Researcher: A proline sits in a loop just past a helix of our target, a DUF3168 domain-containing protein from Sphingomonas. The binder is a nanobody, numbered sequentially along its chain.

Target sequence: MIEAKLTSLLRTVCPSVFPVNAPQGVKAPFVIYSRVSTTRLRDFDGPTGNAMPTFRVDVYALDFDLARSLASSIRKKLDGYSDDTLDDCQLVNEQDLSDLTNNVALTRINLEFKVSHKE

Starting nanobody: QVQLQESGGGLVQAGGSLRLSCAASGRTSSITMMGWFRKAPGKEREFVAAIVLESGLTYYADSVKGRFAFSRDNAKNTVYLQMNSLKPEDTAVYYCVARLSARAYTESPESYKYWGQGTQVTVSS

How does it meet that proline?

Modeller: Every structure and binding verdict here comes from computation, with nothing measured. The proline is target P15, touched by binder M33 in CDR1, V52 and Y59 in CDR2, and Y105 in CDR3. Binder S55 hydrogen-bonds to the backbone of target V13, while binder L57 lies among hydrophobic residues nearby.

Researcher: The first trial pairs S101E and R103K in CDR3. S101 grazes target S8, R11 and T12, and R103 grazes R11. How would they change engagement?

Modeller: They strengthen predicted engagement, and this design becomes the template, the running best on which trials are built. E101 makes no lasting contact, K103 brushes target R11 and P15, and binder A102 now rests against R11. Less positive charge near that arginine may help, but neither substitution can be credited alone.

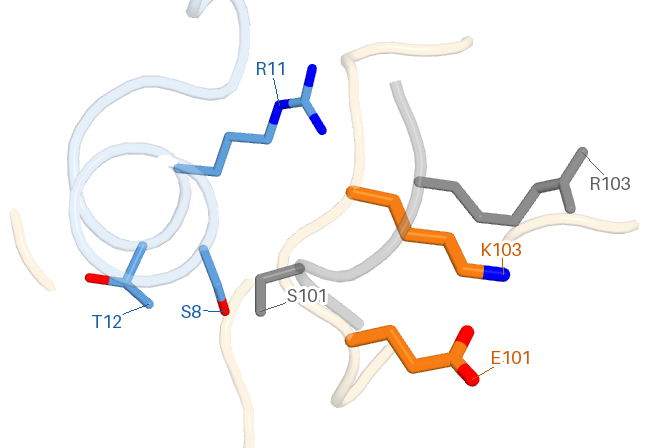
S101E and R103K near target S8, R11 and T12, with old side chains gray, new ones orange and target residues blue. Dashes in these pictures mark polar contacts in a single prediction; the text follows the consensus of the predictions, so the two can differ.

Researcher: CDR3's T106 has no stable target contact. Briefly: T106V and binding?

Modeller: It improves predicted binding and joins the template. V106 settles against target P15, while binder Y105 loses that contact. Replacing a hydroxyl with a methyl probably suits the nonpolar proline ring.

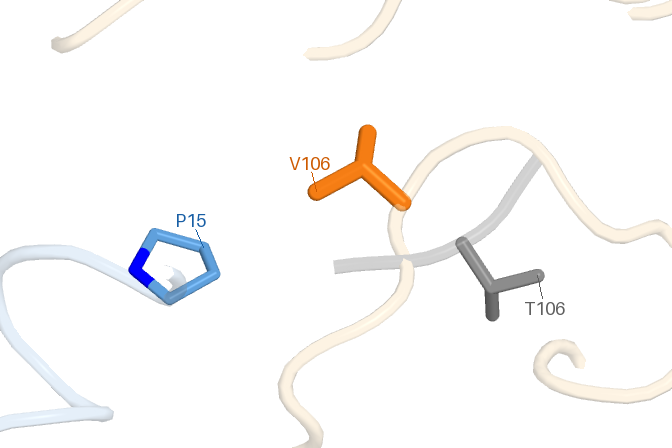
T106V beside target P15.

Researcher: L57 in CDR2 contacts target C14, P29, L66 and L70. Say whether L57I hurts or helps.

Modeller: It hurts badly in the prediction, so leucine stays. I57 keeps the other contacts but loses L66, and binder E54 comes away from target T12. Isoleucine branches closer to the backbone, which may fit this hydrophobic patch poorly.

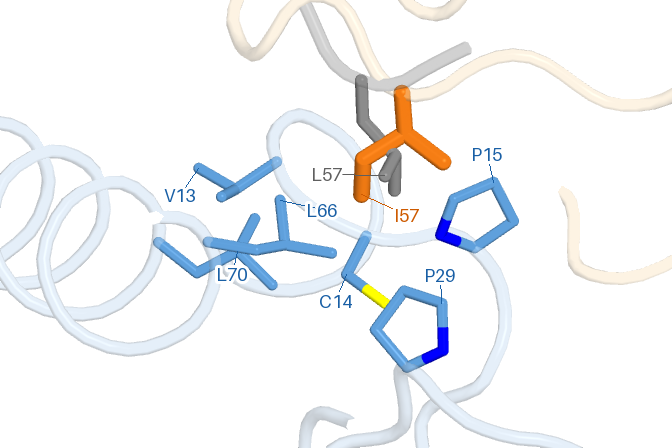
L57I among target C14, P29, L66 and L70.

Researcher: Suppose someone swaps in L57Y and Y59F, changing that same leucine and the CDR2 tyrosine against target P15. Would that be an upgrade?

Modeller: No, a large predicted downgrade, and the pair is dropped. The binder cannot be placed reliably, so there are no contacts to interpret. Tyrosine might crowd the leucine's patch, or Y59's hydroxyl might be missed.

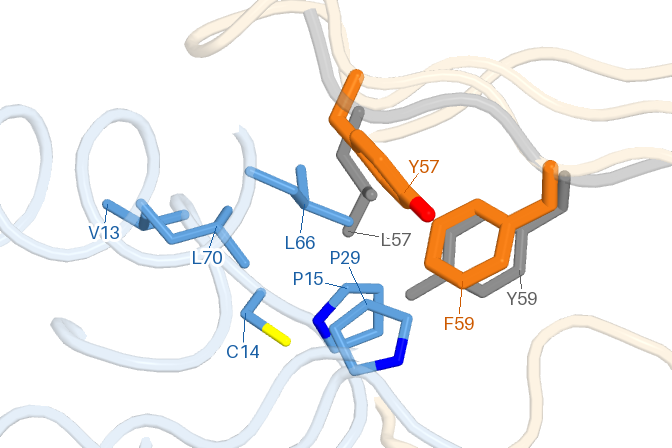
L57Y and Y59F near target C14, P15, P29, L66 and L70.

Researcher: Does Y59V alone, replacing the ring against target P15, help or hurt?

Modeller: It hurts modelled binding severely, and Y59 is kept. V59 has no persistent contact with the target. Valine is hydrophobic but presumably too short to reach the proline, whose ring often sits well against aromatic side chains.

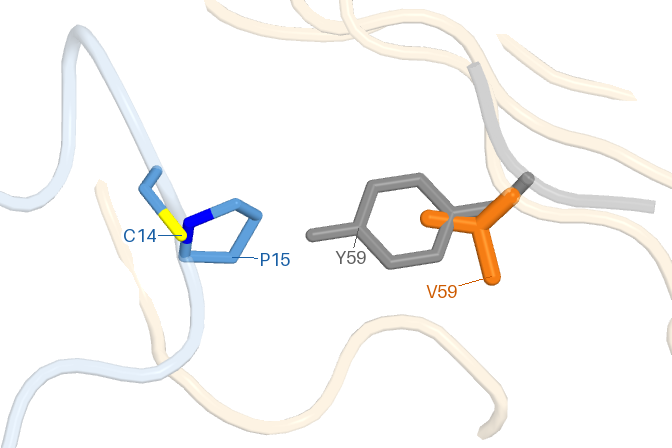
Y59V near target C14 and P15.

Researcher: CDR2's S55 rests against target V13 and hydrogen-bonds to its backbone, while CDR3's V106 touches P15. Which direction does affinity move with S55Y and V106M?

Modeller: Predicted affinity moves sharply downward, and neither is retained. No trustworthy complex emerges. Tyrosine may be too bulky for the serine's place beside the backbone, though the longer methionine could also be responsible.

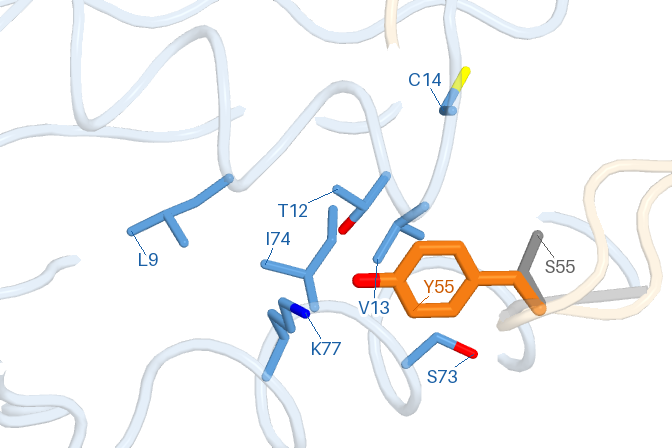
S55Y laid onto the template's pose, near target T12, V13, C14 and S73.

Researcher: E54 in CDR2 lies against target T12. How would E54F change engagement?

Modeller: It is predicted to strengthen engagement, and it enters the template. F54 trades T12 for target V13, S73, K76 and K77. One might expect glutamate to suit those lysines, but their side chains have long hydrocarbon stems. Together with V13, these probably give the ring a nonpolar surface to lie on.

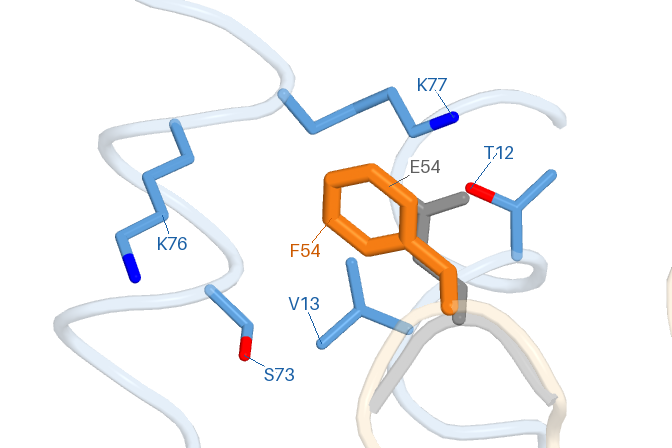
E54F with target T12, V13, S73, K76 and K77.

Researcher: K103 and A104 in CDR3 both skim target R11 and P15. Briefly: K103S plus A104I, and binding?

Modeller: No appreciable predicted effect, so the template stands. S103 only brushes P15, while the larger I104 makes firm contact with target R11 and F18. The contacts don't explain why that brings no gain.

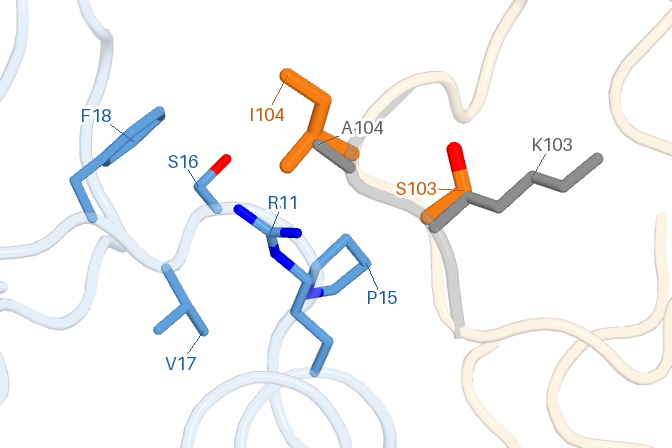
K103S and A104I near target R11, P15 and F18.

Researcher: Now A104I, at that lightly touching alanine, comes with P109E, at a CDR3 proline without regular target contact. Say whether they hurt or help.

Modeller: Neither, by prediction, and they are left out. I104 again meets target R11 and F18, and E109 stays clear of the target. With either accompanying substitution, the isoleucine's extra contact brings no evident benefit.

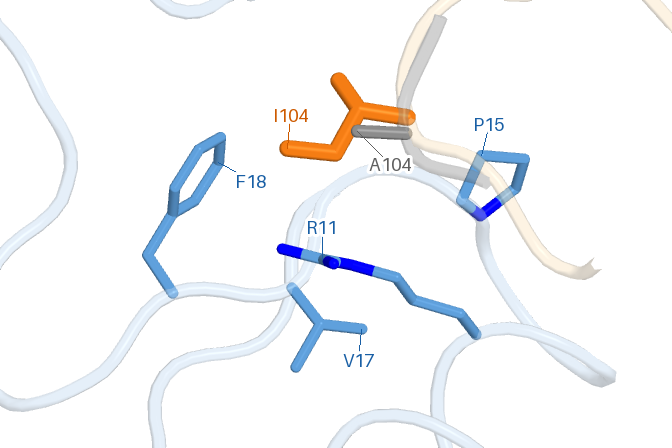
A104I near target R11, P15 and F18.

Researcher: Suppose someone combines K103S and P109E, replacing the lysine that skims target R11 and P15 and the proline away from the interface. An upgrade?

Modeller: No, more of a wash in the model, leaving the template as it is. S103 lightly touches the same residues, and E109 again finds no partner. Both positions appear peripheral.

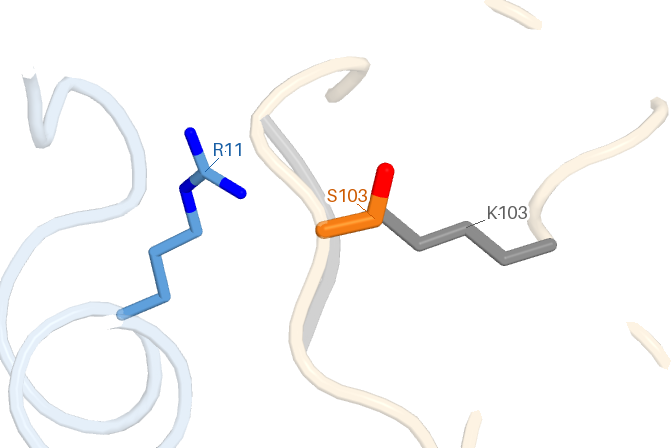
K103S near target R11.

Researcher: L57 still contacts target C14, P29, L66 and L70. With F54 in the template, does L57I help or hurt?

Modeller: It plainly hurts predicted binding, though less than before, and is not adopted. I57 holds C14 and L70 but loses P29 and L66. L66 is lost in both backgrounds, suggesting that leucine's shape matters as well as its hydrophobicity.

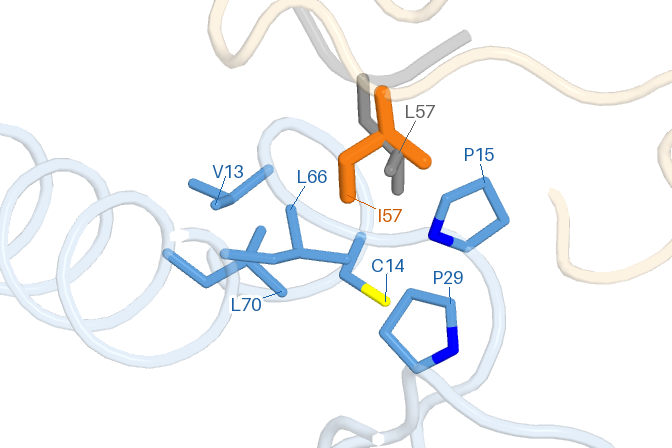
L57I with target C14, P29, L66 and L70.

Researcher: R99 in CDR3 just reaches target P15. Which direction does affinity move with R99K?

Modeller: Downward, the model predicts, so arginine remains. K99 keeps the charge but loses the contact. Arginine's longer reach or its flat guanidinium group may matter, although so faint a contact hardly explains the drop.

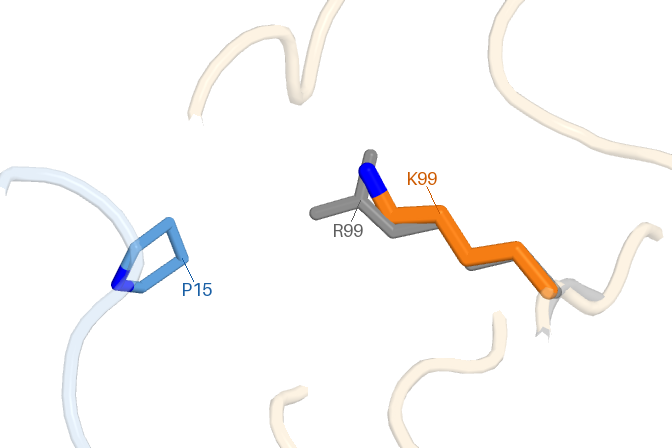
R99K near target P15.

Researcher: Binder S55 bonds to the backbone of target V13, and Y59 leans on P15. How would S55L with Y59R change engagement?

Modeller: The pair greatly weakens predicted engagement and is set aside. The binder's position becomes too uncertain to read. Leucine has no hydroxyl for hydrogen bonding, and arginine removes the aromatic ring, so either could account for it.

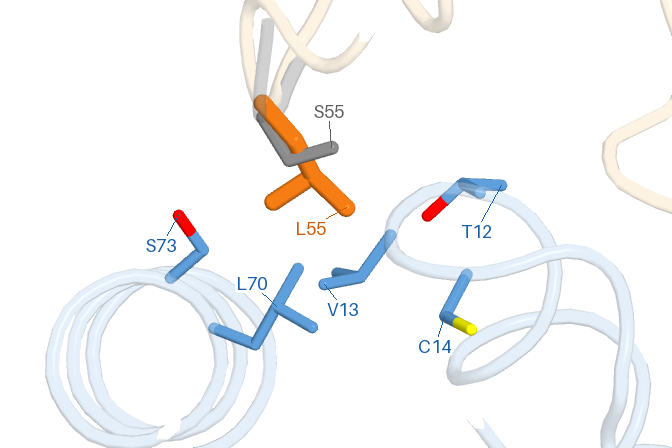
S55L laid onto the template's pose, near target V13, C14, L70 and S73.

Researcher: F54 lies on target V13, S73, K76 and K77, beside S55 and its bond to V13. Briefly: F54S with S55T, and binding?

Modeller: They impair predicted binding heavily, and the template keeps F54 and S55. There is no dependable model of the complex. Serine cannot cover the ring's surface, and threonine's extra methyl might crowd the backbone, but their effects cannot be separated.

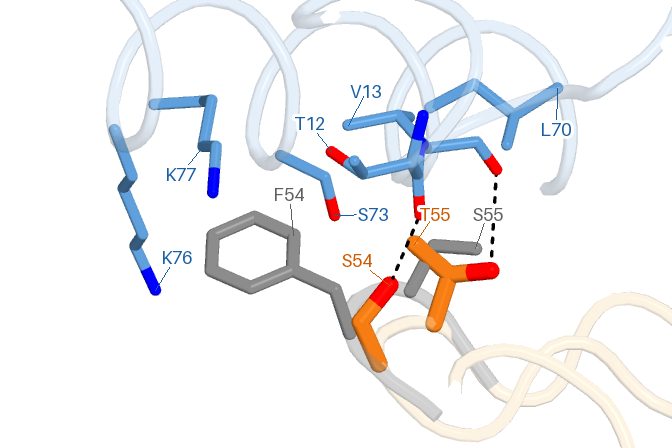
F54S and S55T near target V13, S73, K76 and K77.

Researcher: Say whether K103S by itself hurts or helps, given the lysine's glancing contact with target R11 and P15.

Modeller: Neither is predicted, and K103 stays. Serine brushes the same residues, so the lysine's length and charge seem dispensable.

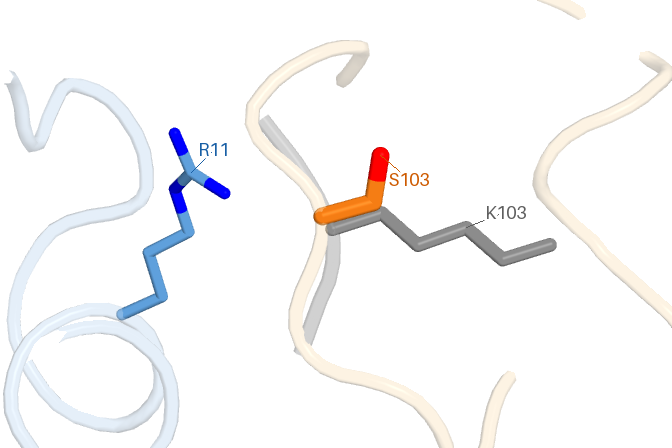
K103S alone, beside target R11.

Researcher: Suppose someone swaps in F54N, replacing the ring on target V13, S73, K76 and K77. Would that be an upgrade?

Modeller: No, a steep predicted downgrade, so phenylalanine is retained. N54 only grazes target T12, V13, S73 and K77. Both glutamate and asparagine fare worse than phenylalanine here, which suggests a preference for a broad nonpolar side chain.

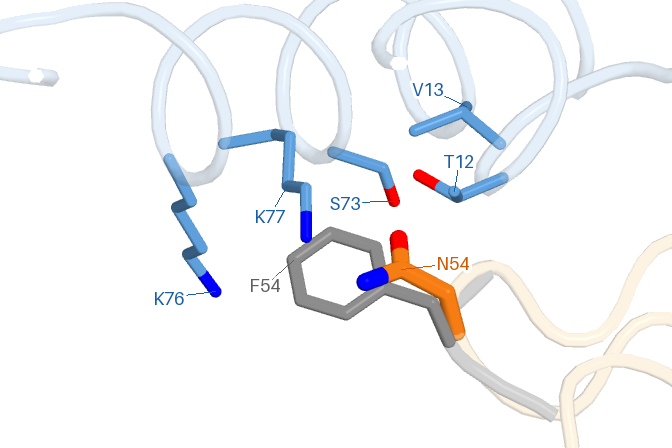
F54N with target T12, V13, S73, K76 and K77.

Researcher: Which design is best overall?

Modeller: The template carrying E54F, S101E, R103K and T106V. It is predicted to bind far better than the starting nanobody, with a confidently modelled interface.

Its sequence: QVQLQESGGGLVQAGGSLRLSCAASGRTSSITMMGWFRKAPGKEREFVAAIVLFSGLTYYADSVKGRFAFSRDNAKNTVYLQMNSLKPEDTAVYYCVARLEAKAYVESPESYKYWGQGTQVTVSS

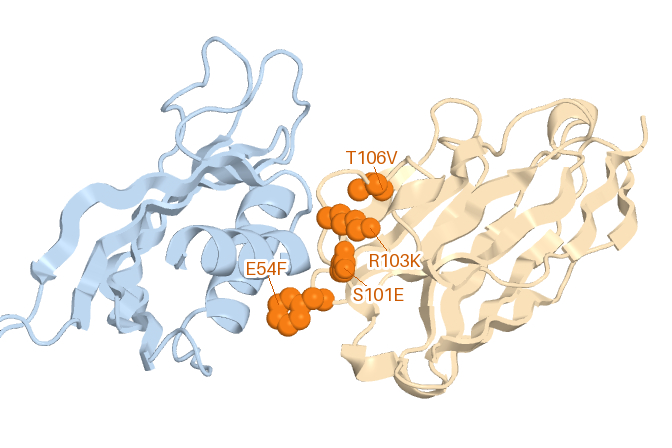
The whole final complex, with the target pale blue, the binder pale orange and side chains that differ from the start as orange spheres.

Researcher: What does this target want from a binder?

Modeller: The predictions favor a largely nonpolar interface carried by CDR2. They prefer phenylalanine at binder position 54, over target V13 and the helix bearing S73, K76 and K77, and leucine at 57, against C14, P29, L66 and L70. Target P15 is flanked by binder V52, the aromatic Y59 and the small, nonpolar V106. Binder S55 supplies a hydrogen bond to the target backbone and looks worth keeping, although it is only ever changed alongside another residue.

In CDR3, A102 rests against target R11 and T12, arginine is preferred to lysine at 99, and position 103 accepts lysine or serine. The predictions argue against polar residues at 54, isoleucine at 57 and valine at 59, and, less certainly, against extra bulk at 55.